# Fitting a nanobody to a Salmonella enterica cytoplasmic protein

The surface this nanobody covers, on a cytoplasmic protein from Salmonella enterica, combines strands bearing aliphatic and aromatic side chains with loops that offer backbone groups and charges.

Target sequence: MRDIVTFSADNAGPEPDGIKIRPCKYAVAQTGYLVSAAEFEFVPLWRFYCLHCDRPVKLVMAQGQEPAHFMHVDNDLSDIAGTCPFVLKA

Starting nanobody: QVQLQESGGGLVQSGGSLRLSCAASRNISSLHLMGWYRQAPGNQRELVASIDILGTTLYVDSVKGRFTISRDIAENTVYLQMNSLNPEDTAVYYCKGSLWDNDKRLSYWGKGTQVTVSS

This is the structural model for those sequences.
Amino acid sequence: MRDIVTFSADNAGPEPDGIKIRPCKYAVAQTGYLVSAAEFEFVPLWRFYCLHCDRPVKLVMAQGQEPAHFMHVDNDLSDIAGTCPFVLKA
Amino acid sequence: QVQLQESGGGLVQSGGSLRLSCAASRNISSLHLMGWYRQAPGNQRELVASIDILGTTLYVDSVKGRFTISRDIAENTVYLQMNSLNPEDTAVYYCKGSLWDNDKRLSYWGKGTQVTVSS
């Protein structure tokens, strides 16, 4: 059994100050194109950014029952926790 | 620098329509992504609709079929046509524009326009 939320809880490193990261369905590529995580068959050599906070996100391909998604990857998200809907205060 | 100004908000009865406008201080064809966001009291700001440089649109599920994002390059304006409004659409609506300049991402927000839907 896989769980998209489990990536945030289990696969992320320690969450500083109780920060919790949620997956995103959409992002903007460095070219300015709006993209869905589901449209990719491969992870391209592209940079992706959050539609809300503009911070880097990475594309994670679908695995099992877990659909493709984008996840925040910055080590320090404390300044946007609580203002970005995908970066929550615990 | 880009300045964005929203207009067209107001009070409307449930089932009604409003058209929001977002005027930009520079040519919107240079903005790679434009979008509308909303924030109700006590909630985080959430995406409503986006339109990219190719004209590709994205809508969140709660507004799909009711809202339409569009742009008028000649008028440097992005619109949000909101139909079949219900009280849950009540929020401050913000326009956001983004551009890509040599690996540098620049994003700009308007100051918002209030939309209130009465039952």
């Amino acid at each position: 059994m896989r769980d998209i939320v489990t990536f945030s809880a289990d696969n992320a490193g320690p969450e500083p100050d109780g920060i919790k990261i949620r997956p995103c369905k959409y992002a903007v590529a460095q070219t300015g194109y709006l993209v869905s995580a589901a449209e990719f068959e491969f992870v391209p050599l592209w940079r992706f950014y959050c539609l809300h906070c503009d911070r880097p996100v990475k594309l994670v391909m679908a695995q099992g029952q877990e659909p493709a998604h984008f996840m925040h990857v910055d080590n320090d998200l404390s300044d946007i926790a609580g203002t970005c809907p995908f970066v929550l205060k615990a | 620098q880009v300045q964005l100004q929203e207009s067209g908000g107001g009070l409307v009865q449930s089932g009604g329509s409003l058209r929001l406008s977002c005027a930009a201080s520079r040519n919107i064809s240079s903005l790679h992504l434009m979008g509308w966001y909303r924030q109700a009291p006590g909630n985080q700001r959430e995406l409503v609709a986006s339109i990219d440089i190719l004209g590709t649109t994205l809508y969140v599920d709660s507004v799909k079929g009711r809202f339409t994002i569009s742009r008028d390059i000649a008028e440097n304006t992005v619109y949000l046509q909101m139909n079949s409004l219900n009280p849950e659409d009540t929020a401050v609506y913000y326009c956001k524009g983004s551009l890509w300049d040599n690996d540098k991402r620049l994003s700009y927000w308007g100051k918002g326009t209030q939309v209130t839907v009465s039952s």

Numbering is sequential along each chain, with no antibody scheme, and residues belong to the binder unless marked as the target's. All structures and outcomes are computed, with no experiment behind them. Each mutant is built on and compared with the template, the best design so far.

## Mutant 1

Problem: Does L33N+T56I+L58F+D103S increase binding, decrease it or leave it unchanged?

Solution: Predicted binding decreases. In the template, L33 rests against target V28 and L34, and L58 against target Y26 and L34, while T56 and D103 contribute little contact. A polar asparagine may suit that greasy patch poorly, but the mutant cannot be placed reliably and no change is isolated.

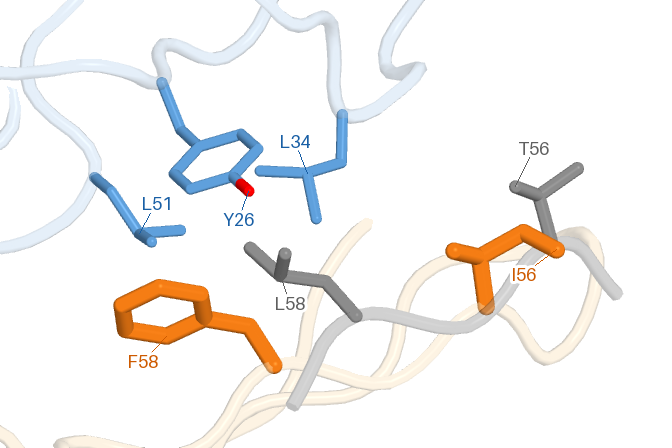
L58F and T56I near target Y26, L34 and L51, with old side chains gray, new ones orange and target residues blue. Throughout, dashed lines are the polar contacts of just the one model drawn; some don't hold up in repeat predictions, and the text doesn't count them.

## Mutant 2

Problem: How does K104R+R105L compare with the template?

Solution: It is predicted to do better and becomes the template. In CDR3, R105 packs against and hydrogen-bonds to target Y49, whereas leucine lies against target D54. Position 104 has no lasting contact either way. A compact side chain may fit better at 105, though the changes share the credit.

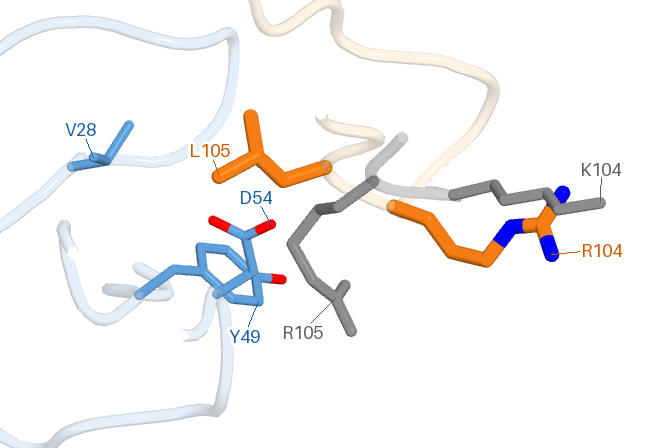
K104R+R105L with target V28, Y49 and D54.

## Mutant 3

Problem: Is L54R likely to hurt the interaction?

Solution: No, predicted binding stays about the same, and the template is kept. Arginine preserves this CDR2 position's contact with target Y33 and adds a hydrogen bond to the target L34 backbone. Elsewhere, L105 gains target Y49, but L47 loses its backbone hydrogen bond to target H52, so the effects may cancel.

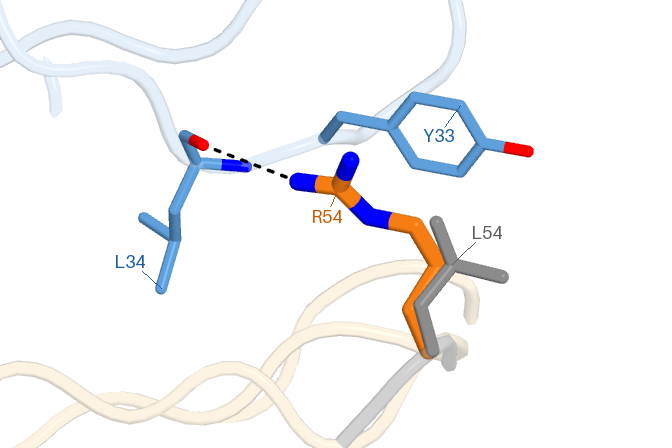
L54R beside target Y33 and L34.

## Mutant 4

Problem: Is binding stronger, weaker or unchanged with L54I+L58Y?

Solution: It is predicted to be far weaker. The template's leucines meet target Y33 and Y26, respectively, and the mutant finds no dependable placement. Branching near the backbone at 54 or a bulky ring at 58 could disturb the fit against these tyrosines.

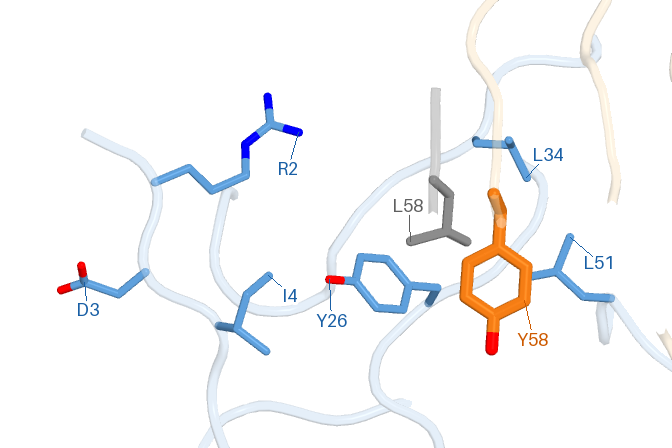
L58Y with nearby target residues, including Y26, L34 and L51.

## Mutant 5

Problem: How does W100I measure up to the template?

Solution: It is expected to outperform it and is carried forward. Isoleucine keeps the CDR3 tryptophan's contacts with target Q30 and Y49 but gives up target T31. D103 now reaches target R47, and L105 target Y49, suggesting that a smaller hydrophobic residue lets the loop settle more closely.

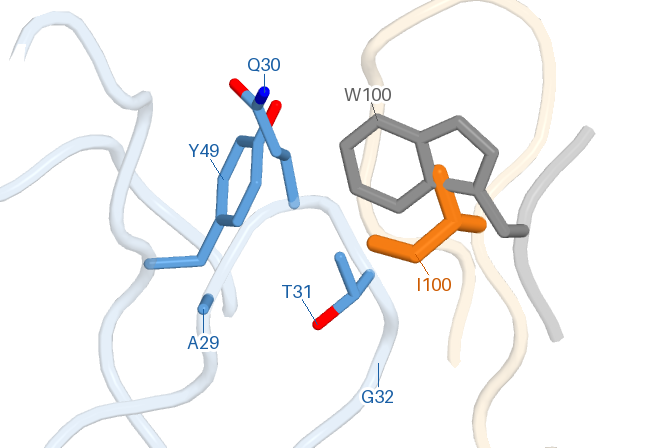
W100I among target Q30, T31 and Y49.

## Mutant 6

Problem: Would I53V+S107Q harm binding?

Solution: Yes, the predicted harm is large. In the template, I53 leans on target Y33 and S107 hydrogen-bonds to target D54. Glutamine may be too long to replace serine's hydroxyl, but without a trustworthy model of the mutant complex, either change could be responsible.

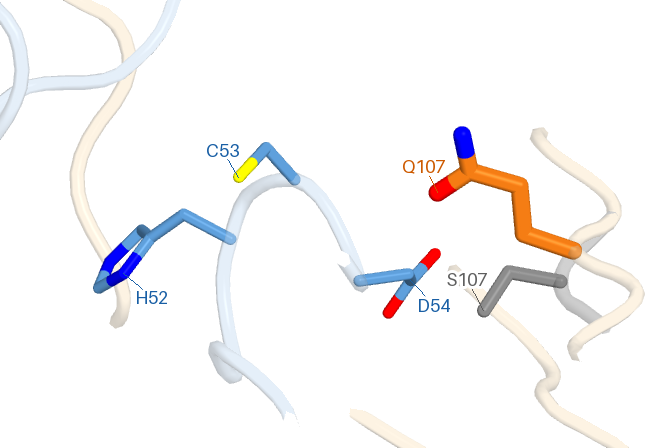
S107Q near target H52, C53 and D54.

## Mutant 7

Problem: Does D52N raise, lower or preserve affinity?

Solution: Computed affinity falls. D52 in CDR2 touches target Y33 and L34 and hydrogen-bonds to the latter's backbone; asparagine keeps only target Y33. The binder shifts, gaining framework contacts with target Y26, L51 and P85, but I53 leaves target Y33 and Q44 loses its bond to the target G82 backbone. The charged carboxylate may be the better hydrogen-bond acceptor here.

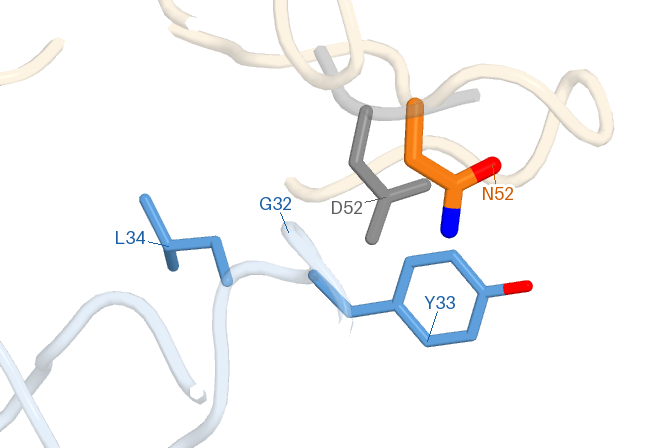
D52N beside target G32, Y33 and L34.

## Mutant 8

Problem: How does K96Y fare against the template?

Solution: It is predicted to fare far worse. K96 hydrogen-bonds to the backbone of target L51 and H52 and forms a salt bridge with target D54. Tyrosine lacks the charged amino group that serves all these partners, which plausibly explains why no convincing binding orientation emerges.

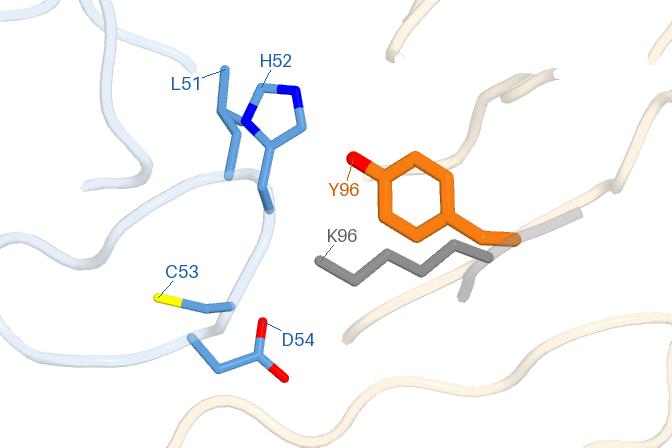
K96Y with target L51, H52, C53 and D54.

## Mutant 9

Problem: Is D52V likely to weaken the interaction?

Solution: Yes, severely, according to the prediction. Valine's side chain cannot reproduce aspartate's hydrogen bond to the target L34 backbone, and the mutant's placement is uncertain. Hydrophobic packing alone seems insufficient here.

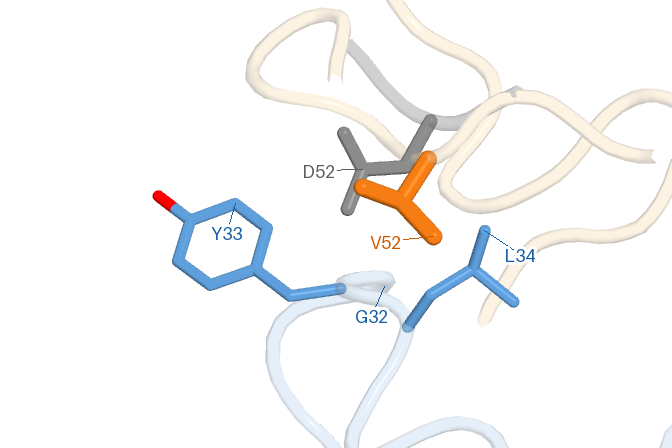
D52V laid onto the template's pose, near target G32, Y33 and L34.

## Mutant 10

Problem: Does binding rise, fall or hold steady with H32D?

Solution: Predicted binding rises, and the change joins the template. Histidine and aspartate at this CDR1 position both sit against target G32, so the contacts do not explain the gain.

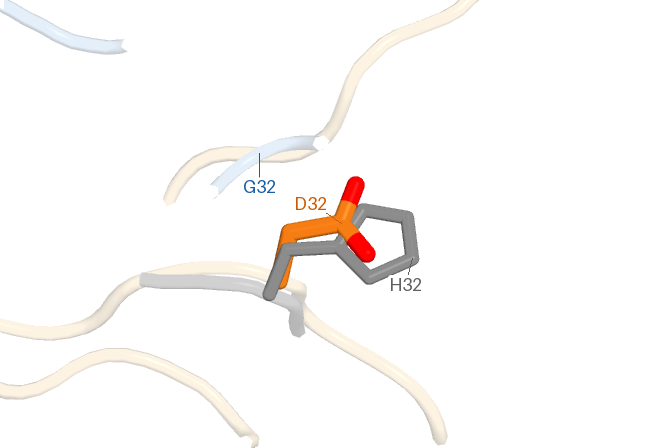
H32D next to target G32.

## Mutant 11

Problem: Where does L105F stand relative to the template?

Solution: It is predicted to underperform. Phenylalanine touches target V28, Y49 and D54, just as leucine now does, but D103 loses its backbone hydrogen bond to target Y49. The larger ring may nudge CDR3 out of position.

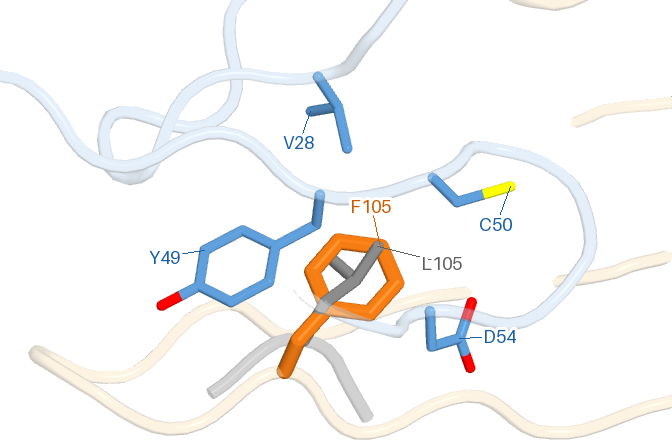
L105F among target V28, Y49 and D54.

## Mutant 12

Problem: Does L58N+R104F damage the interface?

Solution: Yes, modelled binding is far poorer. Position 58 trades target Y26 for target L34, and S50 loses its own contact with that leucine. Position 104 only grazes target Y49 before and after. Lost hydrophobic packing at 58 is a plausible cause, though it is not tested alone.

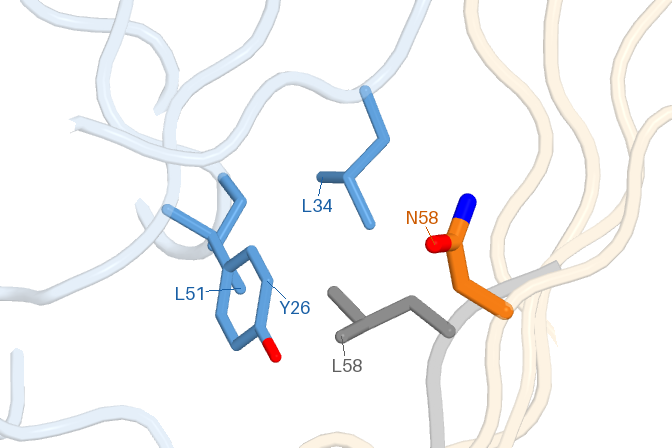
L58N near target Y26, L34 and L51.

## Mutant 13

Problem: Is affinity higher, lower or unchanged with L33F+D103N?

Solution: Predicted affinity is much lower. F33 keeps target V28 and L34 and adds target L51, while D32 loses target G32. N103 retains the backbone bond to target Y49 but exchanges a salt bridge with target R47 for a hydrogen bond. Crowding in CDR1, the lost charge or both could be to blame.

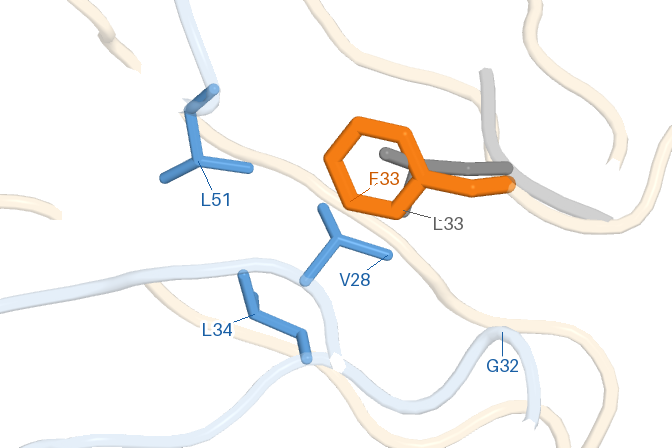
L33F among target V28, G32, L34 and L51.

## Mutant 14

Problem: How does I28L+I53S+L54R+D101Y compare with the template?

Solution: It is predicted to do better, and all four changes are kept. R54 stays against target Y33 and adds a hydrogen bond to the target L34 backbone, while S53 largely withdraws from target Y33. Positions 28 and 101 make no consistent contact before or after. L54R alone is roughly neutral in mutant 3, so the gain may depend on its companions or the newer template.

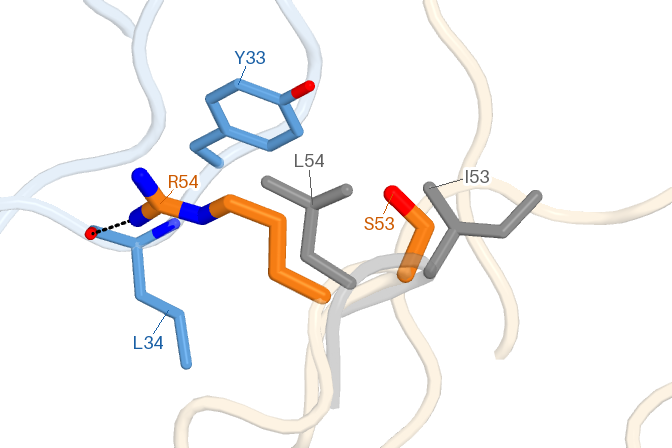
I53S and L54R beside target Y33 and L34.

## Mutant 15

Problem: Is D32E+D52E+Y59L+L105R likely to hurt binding?

Solution: Yes, a large loss is predicted. E52 still touches target Y33 and L34, but both it and R54 lack the template's hydrogen bonds to the target L34 backbone. E32 loosens the contact with target G32, and L59 loses a faint one with target R2. R105 adds a salt bridge with target D54, without rescuing the mutant. Glutamate may be too long at 52, although its effect is not isolated.

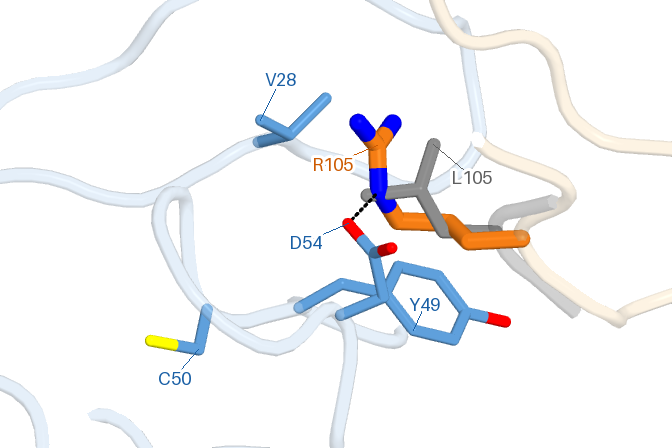
L105R with target V28, Y49 and D54.

## Mutant 16

Problem: Does D52T increase binding, decrease it or leave it unchanged?

Solution: Predicted binding decreases sharply. Aspartate's packing on target Y33 and L34 and its backbone bond disappear, and the binder adopts a different orientation in which threonine merely brushes target L51. A short, neutral hydroxyl apparently cannot stand in for the carboxylate.

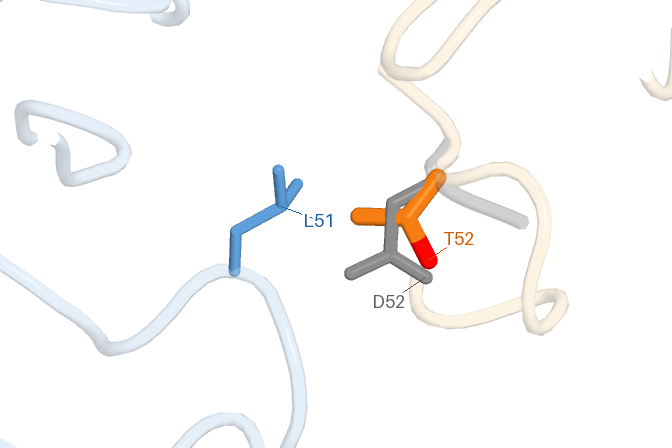
D52T near target L51, with the old binder laid onto the new pose.

## The final design and what the target wants

Mutant 14 is the best overall, carrying I28L+H32D+I53S+L54R+W100I+D101Y+K104R+R105L. It is predicted to be far better than the start, with moderate confidence in its interface.

Final nanobody: QVQLQESGGGLVQSGGSLRLSCAASRNLSSLDLMGWYRQAPGNQRELVASIDSRGTTLYVDSVKGRFTISRDIAENTVYLQMNSLNPEDTAVYYCKGSLIYNDRLLSYWGKGTQVTVSS

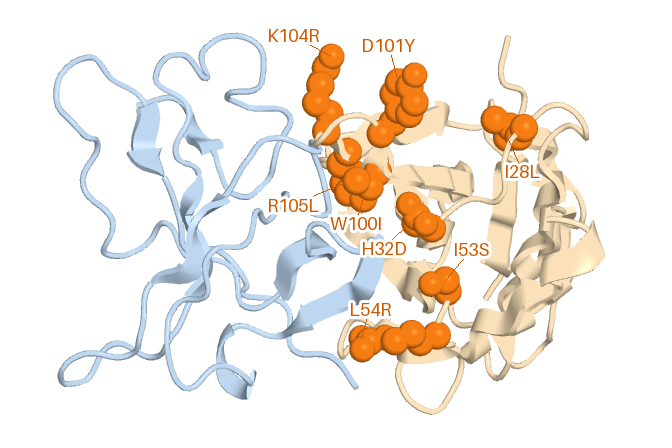
The whole final complex, with the target pale blue, the binder pale orange and side chains that differ from the start as orange spheres.

The predictions favor two charged anchors: aspartate at 52, bonded to the target L34 backbone, and lysine at 96, engaging target L51, H52 and D54. Hydrogen bonds from Y37, Q44, R54, D103 and S107 surround them, and aspartate is preferred to histidine at 32.

For packing, they favor medium-sized aliphatic side chains: isoleucine at 100 against target Q30 and Y49, and leucine at 105 against target V28, Y49 and D54. Leucines at 33 and 58 also appear to suit the target's strands, though that evidence comes from combined changes.

They disfavor replacing either anchor, even with a close relative such as asparagine at 52, and placing aromatic rings at those packing positions. An added contact or salt bridge is no guarantee of better predicted binding when existing interactions are lost alongside it.